Designing a minibinder against a putative CheW protein

Our target is a putative CheW protein from Halanaerobiales.

Target sequence: MQVSTEEKDVNLEARKQFVIFQLGEEEYGVSITNSKEIIKPTKITNVPNTPDYVLGVINLRGQIVPVVDLRKRFNIKGADTDKQRIITVEVKGNLIGLMVDGVNEVVWFEESKIESAPEVDTDIKQEYIAGIGKIDERLIVLIDLEKLLFEDKEIEASI

Starting binder sequence: RREFDFDVILRNGERLTAREFLRELARELPDFFEDIRDERRRERIARNMAEIGAALFGWRLIQ

In silico complex, binder last:
Amino acid sequence: MQVSTEEKDVNLEARKQFVIFQLGEEEYGVSITNSKEIIKPTKITNVPNTPDYVLGVINLRGQIVPVVDLRKRFNIKGADTDKQRIITVEVKGNLIGLMVDGVNEVVWFEESKIESAPEVDTDIKQEYIAGIGKIDERLIVLIDLEKLLFEDKEIEASI
Amino acid sequence: RREFDFDVILRNGERLTAREFLRELARELPDFFEDIRDERRRERIARNMAEIGAALFGWRLIQ
């Protein structure tokens, strides 16, 4: 019987857990800081006066959780599928749902194996890229959710 | 103790008091409020939503 063991769990502080997911034809990853929950889309209630990439809110066990459509946030074209999922994450004390086109896997990366991103030709601004993770022969763009979701004071600087 | 005394400025510029904001939330999100009768809990939900809005929706929370 293979049980989740033991001394490897003791070393979790040196590793970060990532959810690898699809947006359009590309793979991306986000760190799951305090939540590992991946759920099928449920009723999303629209909230007026929100950005177009905010789909609304869901009721997750009595909590109001906003849902952000990452495809729309990054302006990535794609088709809706039955593989869509909501990845719940906690960022700066906020529980947030991320709607993605599909979830491929959940992995652990050692921090030493996350490389600084070289310049990447993508719709995602370099400042939102936390690094590059490698899975076999795949390079996965890791997203800095904190910068993506909360560091928008550059809007004010556009004056 | 903790005051339910804040304003929310929505993306369209409309400014709501905490009481007005709670009323609008209850109207827009009835499924979240319909079986919550404790006014303090309703106020906590509304404040959490205002904080979410300030963080993610481009609203402003004035305290």
């Amino acid at each position: 019987m293979q049980v989740s063991t033991e001394e490897k769990d003791v070393n979790l502080e040196a590793r970060k857990q990532f959810v690898i997911f699809q947006l359009g034809e590309e793979e991306y990853g986000v760190s799951i800081t305090n939540s590992k929950e991946i759920i099928k889309p449920t009723k999303i209630t629209n909230v007026p006066n929100t950005p177009d990439y905010v789909l609304g809110v869901i009721n997750l066990r009595g909590q109001i959780v906003p849902v952000v459509d990452l495809r729309k946030r990054f302006n990535i074209k794609g088709a809706d599928t039955d593989k869509q999922r909501i990845i719940t994450v906690e960022v700066k004390g906020n529980l947030i749902g991320l709607m993605v086109d599909g979830v491929n896997e959940v992995v652990w990366f050692e921090e030493s194996k996350i490389e600084s991103a070289p310049e990447v030709d993508t719709d995602i601004k370099q400042e939102y890229i936390a690094g590059i993770g490698k899975i076999d022969e795949r390079l996965i763009v890791l997203i800095d959710l904190e910068k993506l979701l909360f560091e928008d004071k550059e809007i004010e600087a556009s004056i | 103790r903790r005051e339910f005394d804040f304003d929310v400025i929505l993306r369209n510029g409309e400014r709501l008091t905490a009481r007005e904001f709670l009323r609008e939330l209850a109207r827009e999100l009835p499924d979240f409020f319909e079986d919550i009768r404790d006014e303090r809990r309703r106020e906590r939900i509304a404040r959490n939503m205002a904080e979410i809005g300030a963080a993610l929706f481009g609203w402003r929370l004035i305290q």

Nobody has measured binding here; every structure and outcome we discuss is a computed prediction.

Round 1. D31Y+I52Y leaves the binder's predicted hold on the target far looser than that of the starting design, which remains the current lead. Binder D31 forms a salt bridge with target K43, whereas the uncharged tyrosine only grazes target N59. Binder Y52 keeps the isoleucine's contact with target P66, adds N94 and hydrogen bonds to the backbone of L95. The lost charge pair may outweigh those additions, though we cannot separate the two substitutions.

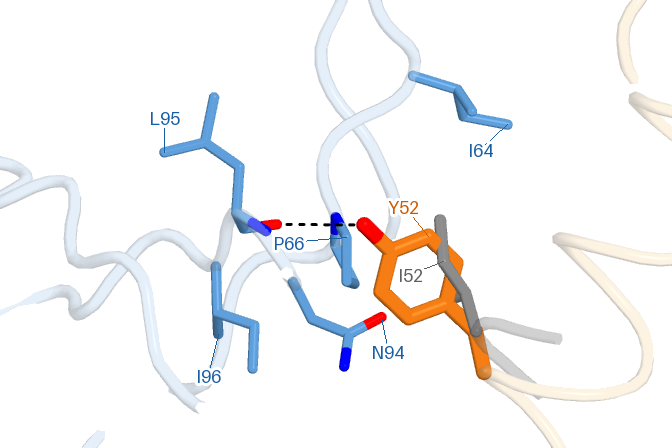
Binder I52Y beside target P66, N94 and L95, with the old side chain in gray, the new one in orange and target residues in blue. In every panel, a dashed line is a polar contact in that particular model; the text follows the consensus of the predictions, so the two can differ.

Round 2. Consider N12Q+A55R, which worsens predicted binding and is set aside. Binder N12 hydrogen bonds to target N49 through both backbone and side chain, while glutamine, one carbon longer, hardly meets it. In the binder's second helix, R55 still rests on target F150 and gains a hydrogen bond to N94, but it brings a positive charge close to target K92. Either the disturbed loop or that repulsion could be responsible.

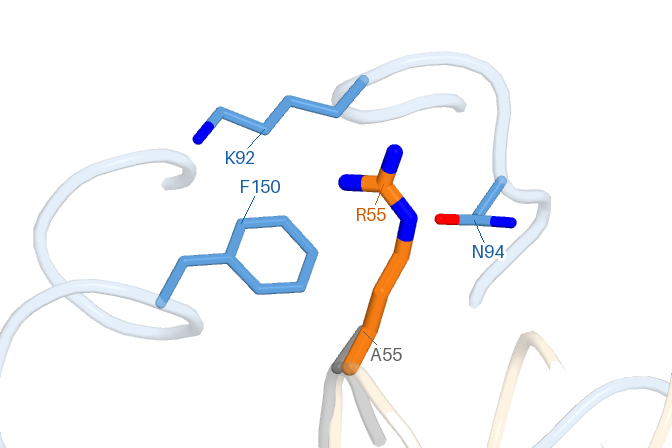
Binder A55R with target K92, N94 and F150.

Round 3. Assuming the binder acquires R11T+F57S, the complex is expected to be far less stable, so we keep the current lead. Binder R11 lies along target N49, T50 and P51, and binder F57 covers target T50, P51, V54 and P66. The variant cannot be placed reliably on the target. Shortening both side chains plausibly leaves their shared patch uncovered.

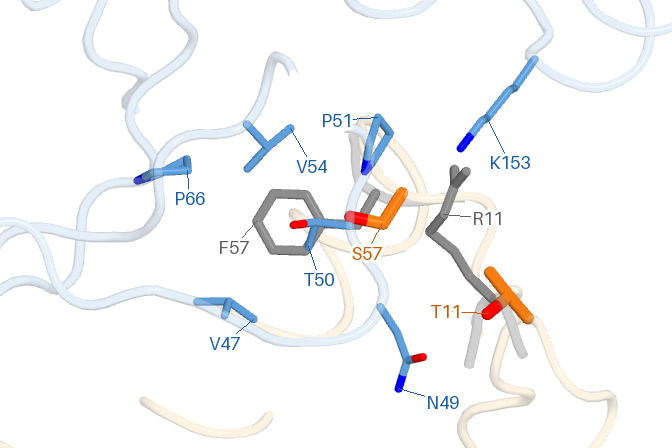
Binder R11T+F57S with target N49, T50, P51, V54 and P66.

Round 4. If the binder undergoes N12Q+D31A+F57L, its complex is predicted to form far less readily. No trustworthy arrangement emerges, so we reason from the old contacts. The substitutions put at risk the hydrogen bonds to target N49, remove the charge facing target K43 and take away the ring over target P51 and P66. Leucine is still hydrophobic, but that does not rescue this combination, and we drop it.

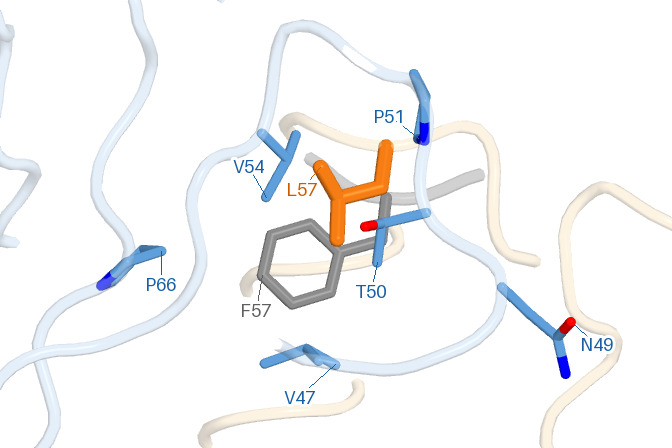
Binder F57L with target T50, P51, V54 and P66.

Round 5. Here L10K+R11I+A55V sharply lowers predicted binding and is not kept. In the current lead, binder L10 and R11 both lean on target N49, while the small binder A55 sits against target F150. Valine is bulkier than alanine and less suited to a helix, and isoleucine lacks arginine's reach. These remain possibilities, since the variant's position on the target is uncertain.

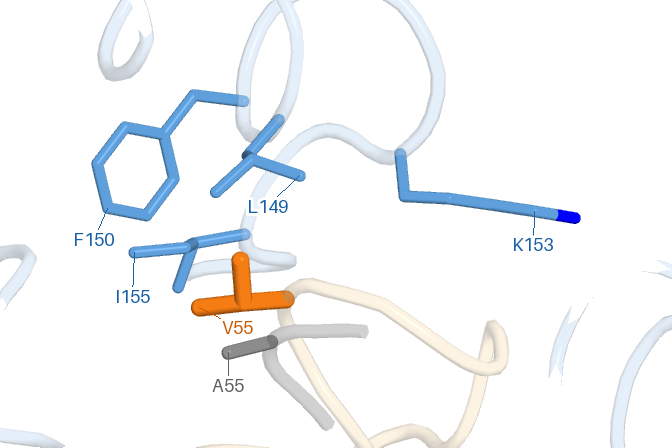
Binder A55V with target L149, F150 and K153.

Round 6. R11I+F32W+L56K leaves the modelled grip far looser than the current lead's, with no dependable placement, and we discard it. Binder L56 normally nestles among target P66, I96, L149 and F150, an oily site where burying lysine's charge should be costly. Tryptophan may also be too large where binder F32 meets target V57, I58, N59 and I64, and the binder loses R11 again.

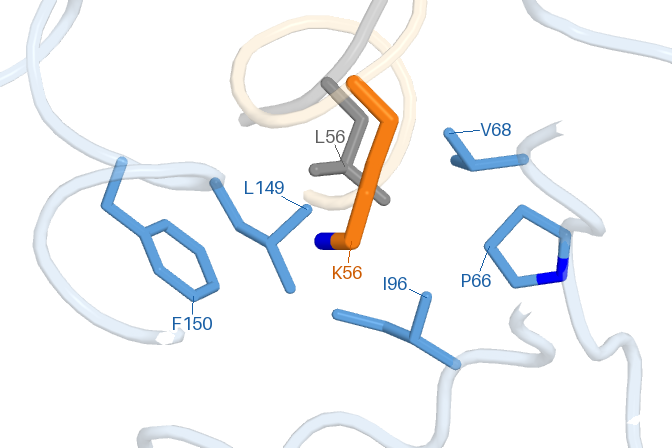
Binder L56K with target P66, I96, L149 and F150.

Round 7. Consider I52M+F57R, which greatly worsens computed binding, so the current lead stands. Binder I52 and F57 both press on target P66 from the second helix. Methionine preserves the nonpolar character, but arginine brings a charge to a surface made largely of proline and valine. That makes F57R the likelier cause, although we have no reliable complex to check.

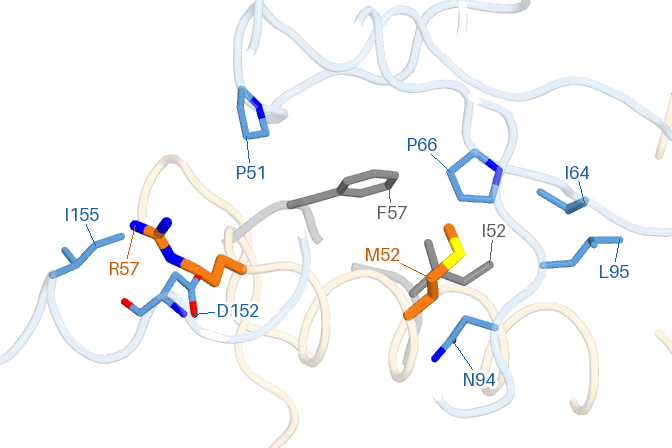
Binder I52M+F57R, laid onto the earlier design's pose, with target P51, I64 and P66.

Round 8. Assuming the binder acquires L29K+L56F, the modelled complex becomes far less stable, its geometry is uncertain, and we pass over the pair. Binder L29 rests on target T45 and V57, where lysine may be too polar. Phenylalanine at binder position 56 remains hydrophobic, but its rigid ring may not fit where leucine meets target I96 and F150.

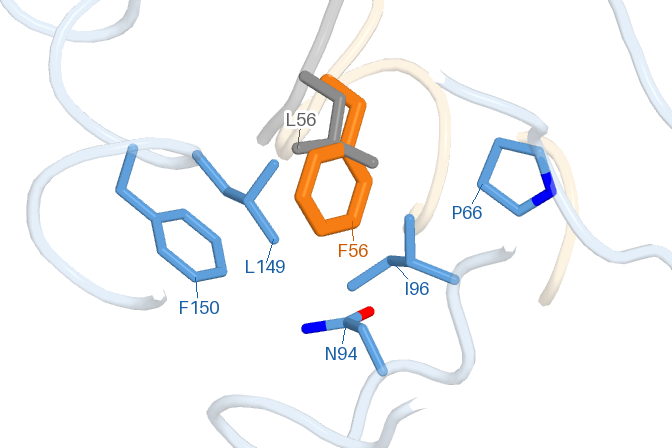
Binder L56F with target P66, I96, L149 and F150.

Round 9. If the binder undergoes D31T+W59Y, we expect the complex to form far less readily, and neither substitution goes forward. Binder W59 lies against target V47 and hydrogen bonds to the backbone of N49. Tyrosine has a smaller ring system and a differently placed donor, while threonine cannot replace the salt bridge to target K43. With no convincing placement of the variant, either explanation stays open.

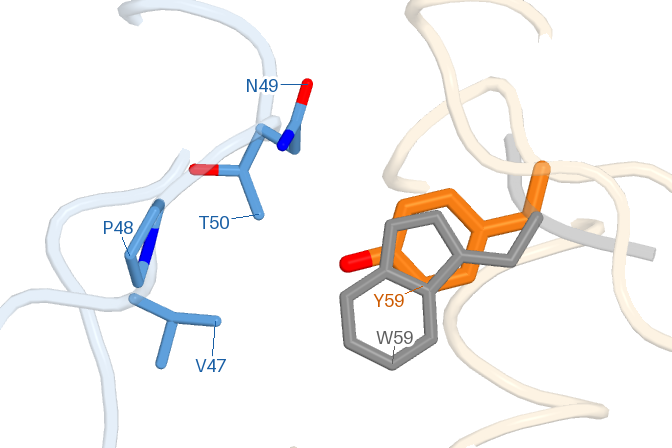
Binder W59Y with target V47, P48 and N49.

Round 10. Here N12D+E28Y+N48E raises predicted binding, and the variant becomes the current lead. Binder D12, about the size of asparagine, keeps the backbone hydrogen bond to target N49, though its other contacts there drop away. In the first helix, binder Y28 meets target P48 as glutamate did, and an aromatic face is generally a good partner for proline. Binder position 48 has no consistent target contact before or after. The ring is an appealing explanation, but the gain belongs to all three substitutions together.

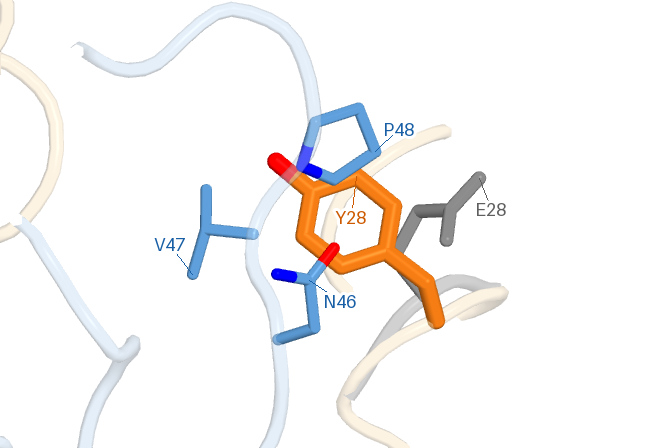
Binder E28Y with target N46, V47 and P48.

Round 11. L10E+M49Q+F57V leaves the predicted hold far looser than that of the current lead, so we reject it. Binder L10 touches target N49, binder M49 spans target V47, V57 and I64, and binder F57 covers target T50, V54 and P66. Making the first two polar and shrinking the third probably strips away too much hydrophobic surface, and the variant finds no credible seat on the target.

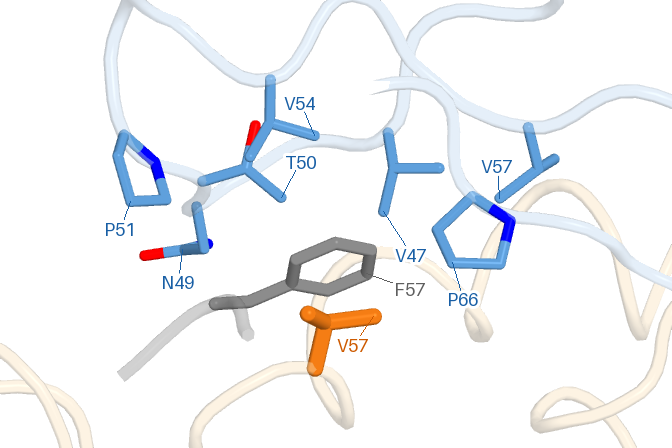
Binder F57V, laid onto the earlier design's pose, with target T50, V54 and P66.

Round 12. Consider L25Y+E51R, which improves predicted binding and is carried into the current lead. Binder L25 makes no lasting contact, but tyrosine reaches from the first helix to target V47 and P48 and hydrogen bonds to the P48 backbone. Binder position 51 has no steady partner at this stage with either side chain. Elsewhere, binder E48 gains target I64 and binder F57 gains target P51, while binder L29 loses target V57. The tyrosine's reach and hydroxyl seem the likeliest source of the gain, though it is not tested alone.

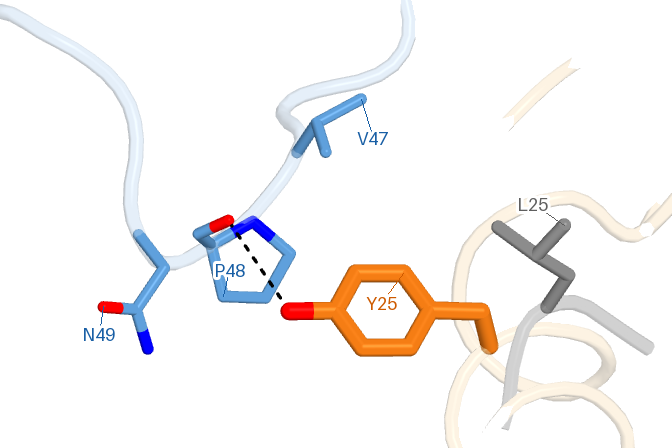
Binder L25Y with target V47, P48 and N49.

Round 13. Assuming the binder acquires E14R+M49V, the complex is predicted to be more stable, and this becomes the current lead. The contacts do not readily explain why. Binder R14, on the second strand, only brushes target N49, where glutamate had no steady contact. Binder V49 gives up methionine's packing on target V47 and V57 and scarcely reaches I64. A small resettling may help, since binder D12 now rests on target N49 and binder F57 trades target P51 for V47.

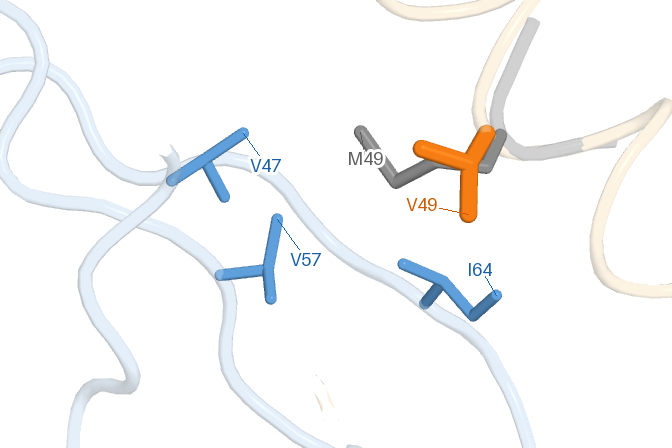
Binder M49V with target V47, V57 and I64.

Round 14. If the binder undergoes R11F+E48F, the modelled complex forms far less readily, and we retain the current lead. Yet binder F11 keeps arginine's contacts with target N49, T50 and P51, including a backbone hydrogen bond to N49, and binder F48 still meets target I64. Binder W59 gains target T50 while binder L29 loses target T45. Such modest shifts do not account for the drop; perhaps charge or solvent exposure matters at the substituted positions.

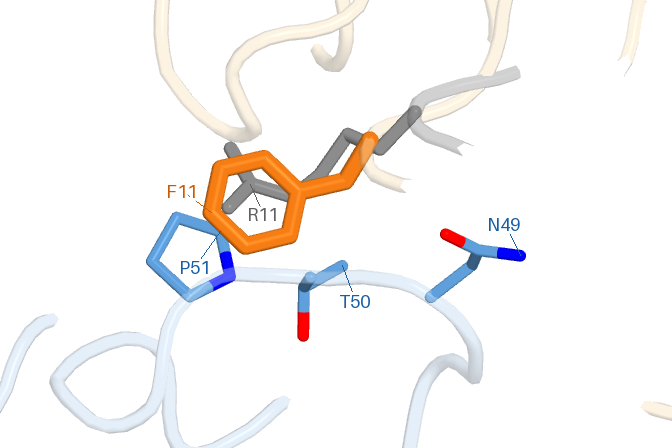
Binder R11F with target N49, T50 and P51.

Round 15. Here D12A+Y28F lowers computed binding and is left behind. In the current lead, binder D12 lies against target N49 and hydrogen bonds to it through backbone and side chain, and alanine loses all of this. Binder F28 still sits on target P48 without the hydroxyl. That points toward the loop substitution as the more probable cause.

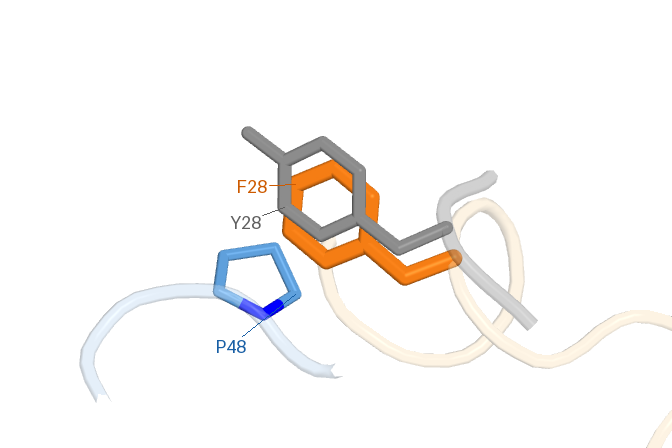
Binder Y28F with target P48.

Round 16. R11I+Y25F+R51H leaves the expected hold far looser, so the current lead is unchanged. Binder I11 still touches target N49 but loses the backbone hydrogen bond, along with target T50 and P51. Binder F25 has no hydroxyl for the target P48 backbone and only skims V47. Binder R51 by now hydrogen bonds to target N94, which the shorter histidine fails to do. Each substitution removes a polar link, so all may contribute.

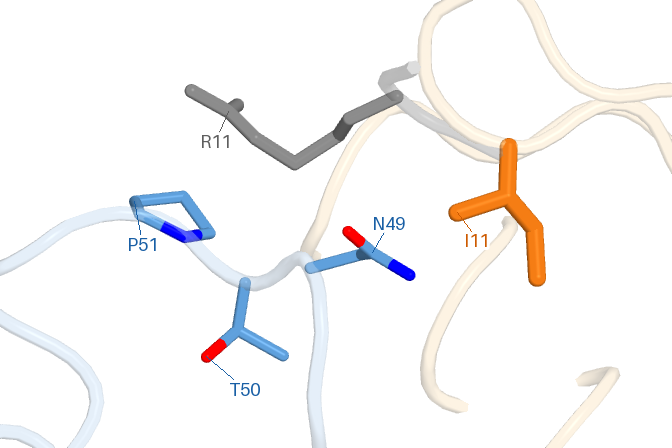
Binder R11I with target N49, T50 and P51.

Round 17. Consider R11E+L29F+L56E, which severely worsens predicted binding, yields no reliable complex and is dropped. Glutamate at binder position 56 would face target P66, I96 and F150, and together with round 6 this suggests that the patch dislikes either charge. Reversing the charge of binder R11 and enlarging binder L29 beside target T45 may add to the damage.

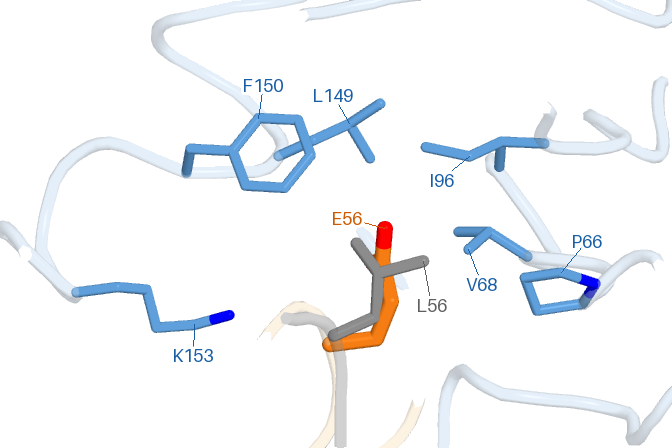
Binder L56E, laid onto the earlier design's pose, with target P66, I96 and F150.

Round 18. Assuming the binder acquires E43L+F57W, the complex is predicted to be about as stable as before, and we stay with the current lead. Binder position 43 has no steady target contact either way. Binder W57 keeps target T50, V54 and P66 and exchanges V47 for P51. Elsewhere, binder Y25 gains packing on target P48 and binder W59 gains a hydrogen bond to target N49, while binder D12 loses its packing and backbone bond there. Position 57 apparently has room for a larger aromatic ring.

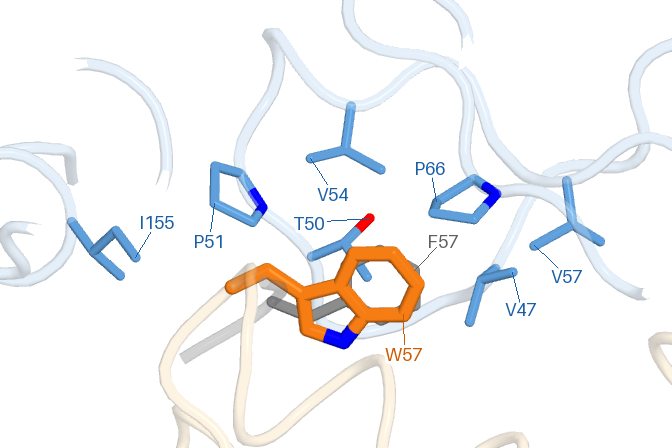
Binder F57W with target T50, P51, V54 and P66.

Round 19. If the binder undergoes Y25L+Y28E, its complex is expected to form less readily, so both tyrosines stay. This pair restores the starting residues. Binder L25 loses target V47 and the hydrogen bond to the P48 backbone, while binder E28 still touches target P48. The result supports the tyrosines as a pair, without telling us how they share the benefit.

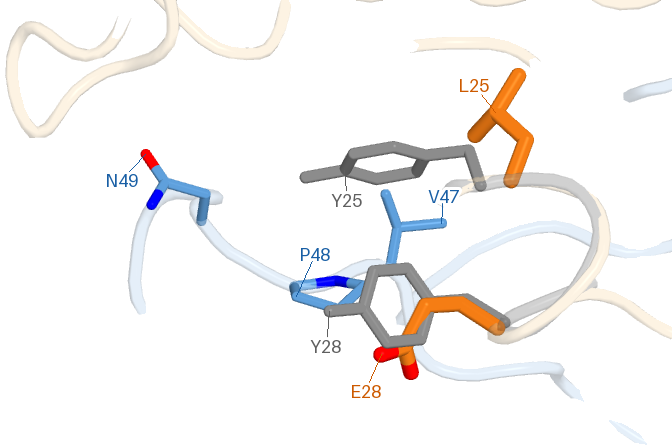
Binder Y25L+Y28E with target V47, P48 and N49.

The best design overall is the one from round 13, carrying N12D+E14R+L25Y+E28Y+N48E+M49V+E51R. It is predicted to bind far better than the starting design, and its interface is modelled with confidence.

Final binder sequence: RREFDFDVILRDGRRLTAREFLREYARYLPDFFEDIRDERRRERIAREVARIGAALFGWRLIQ

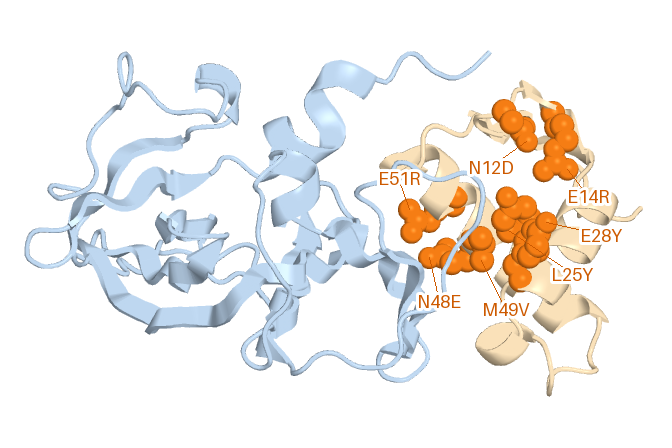
The whole final complex, with the target in pale blue, the binder in pale orange and the side chains that differ from the start as orange spheres.

So what does this target want from a binder? Because every round changes several residues, our reading of each position is an inference. First, the predictions favor a close embrace of the target loop from V47 to P51. On the binder, that means tyrosine at 25 to reach the loop's backbone, tyrosine at 28 against target P48, and tryptophan at 59 against target V47. Around target N49, they favor binder L10, arginine at 11, and a short hydrogen bonding side chain at 12, aspartate or asparagine.

Second, they favor well fitted nonpolar side chains on the target's hydrophobic surface. Binder F32 covers target V57 and I64, binder I52 meets target P66, and binder L56 sits by target I96 and F150, while binder position 57 does best with phenylalanine or tryptophan. Around these, the favored design keeps a small alanine at 55, leucine at 29 by target T45, aspartate at 31 opposite target K43, and arginine at 51 within reach of target N94.

The predictions argue against a charge at binder position 56, a nonaromatic residue at 57, replacing binder R11, and giving up the polar links to target K43, P48 and N49. They also caution us against judging by contacts alone, since a design can keep nearly all of them and fare much worse, or shed some, as with binder M49V, and come out ahead.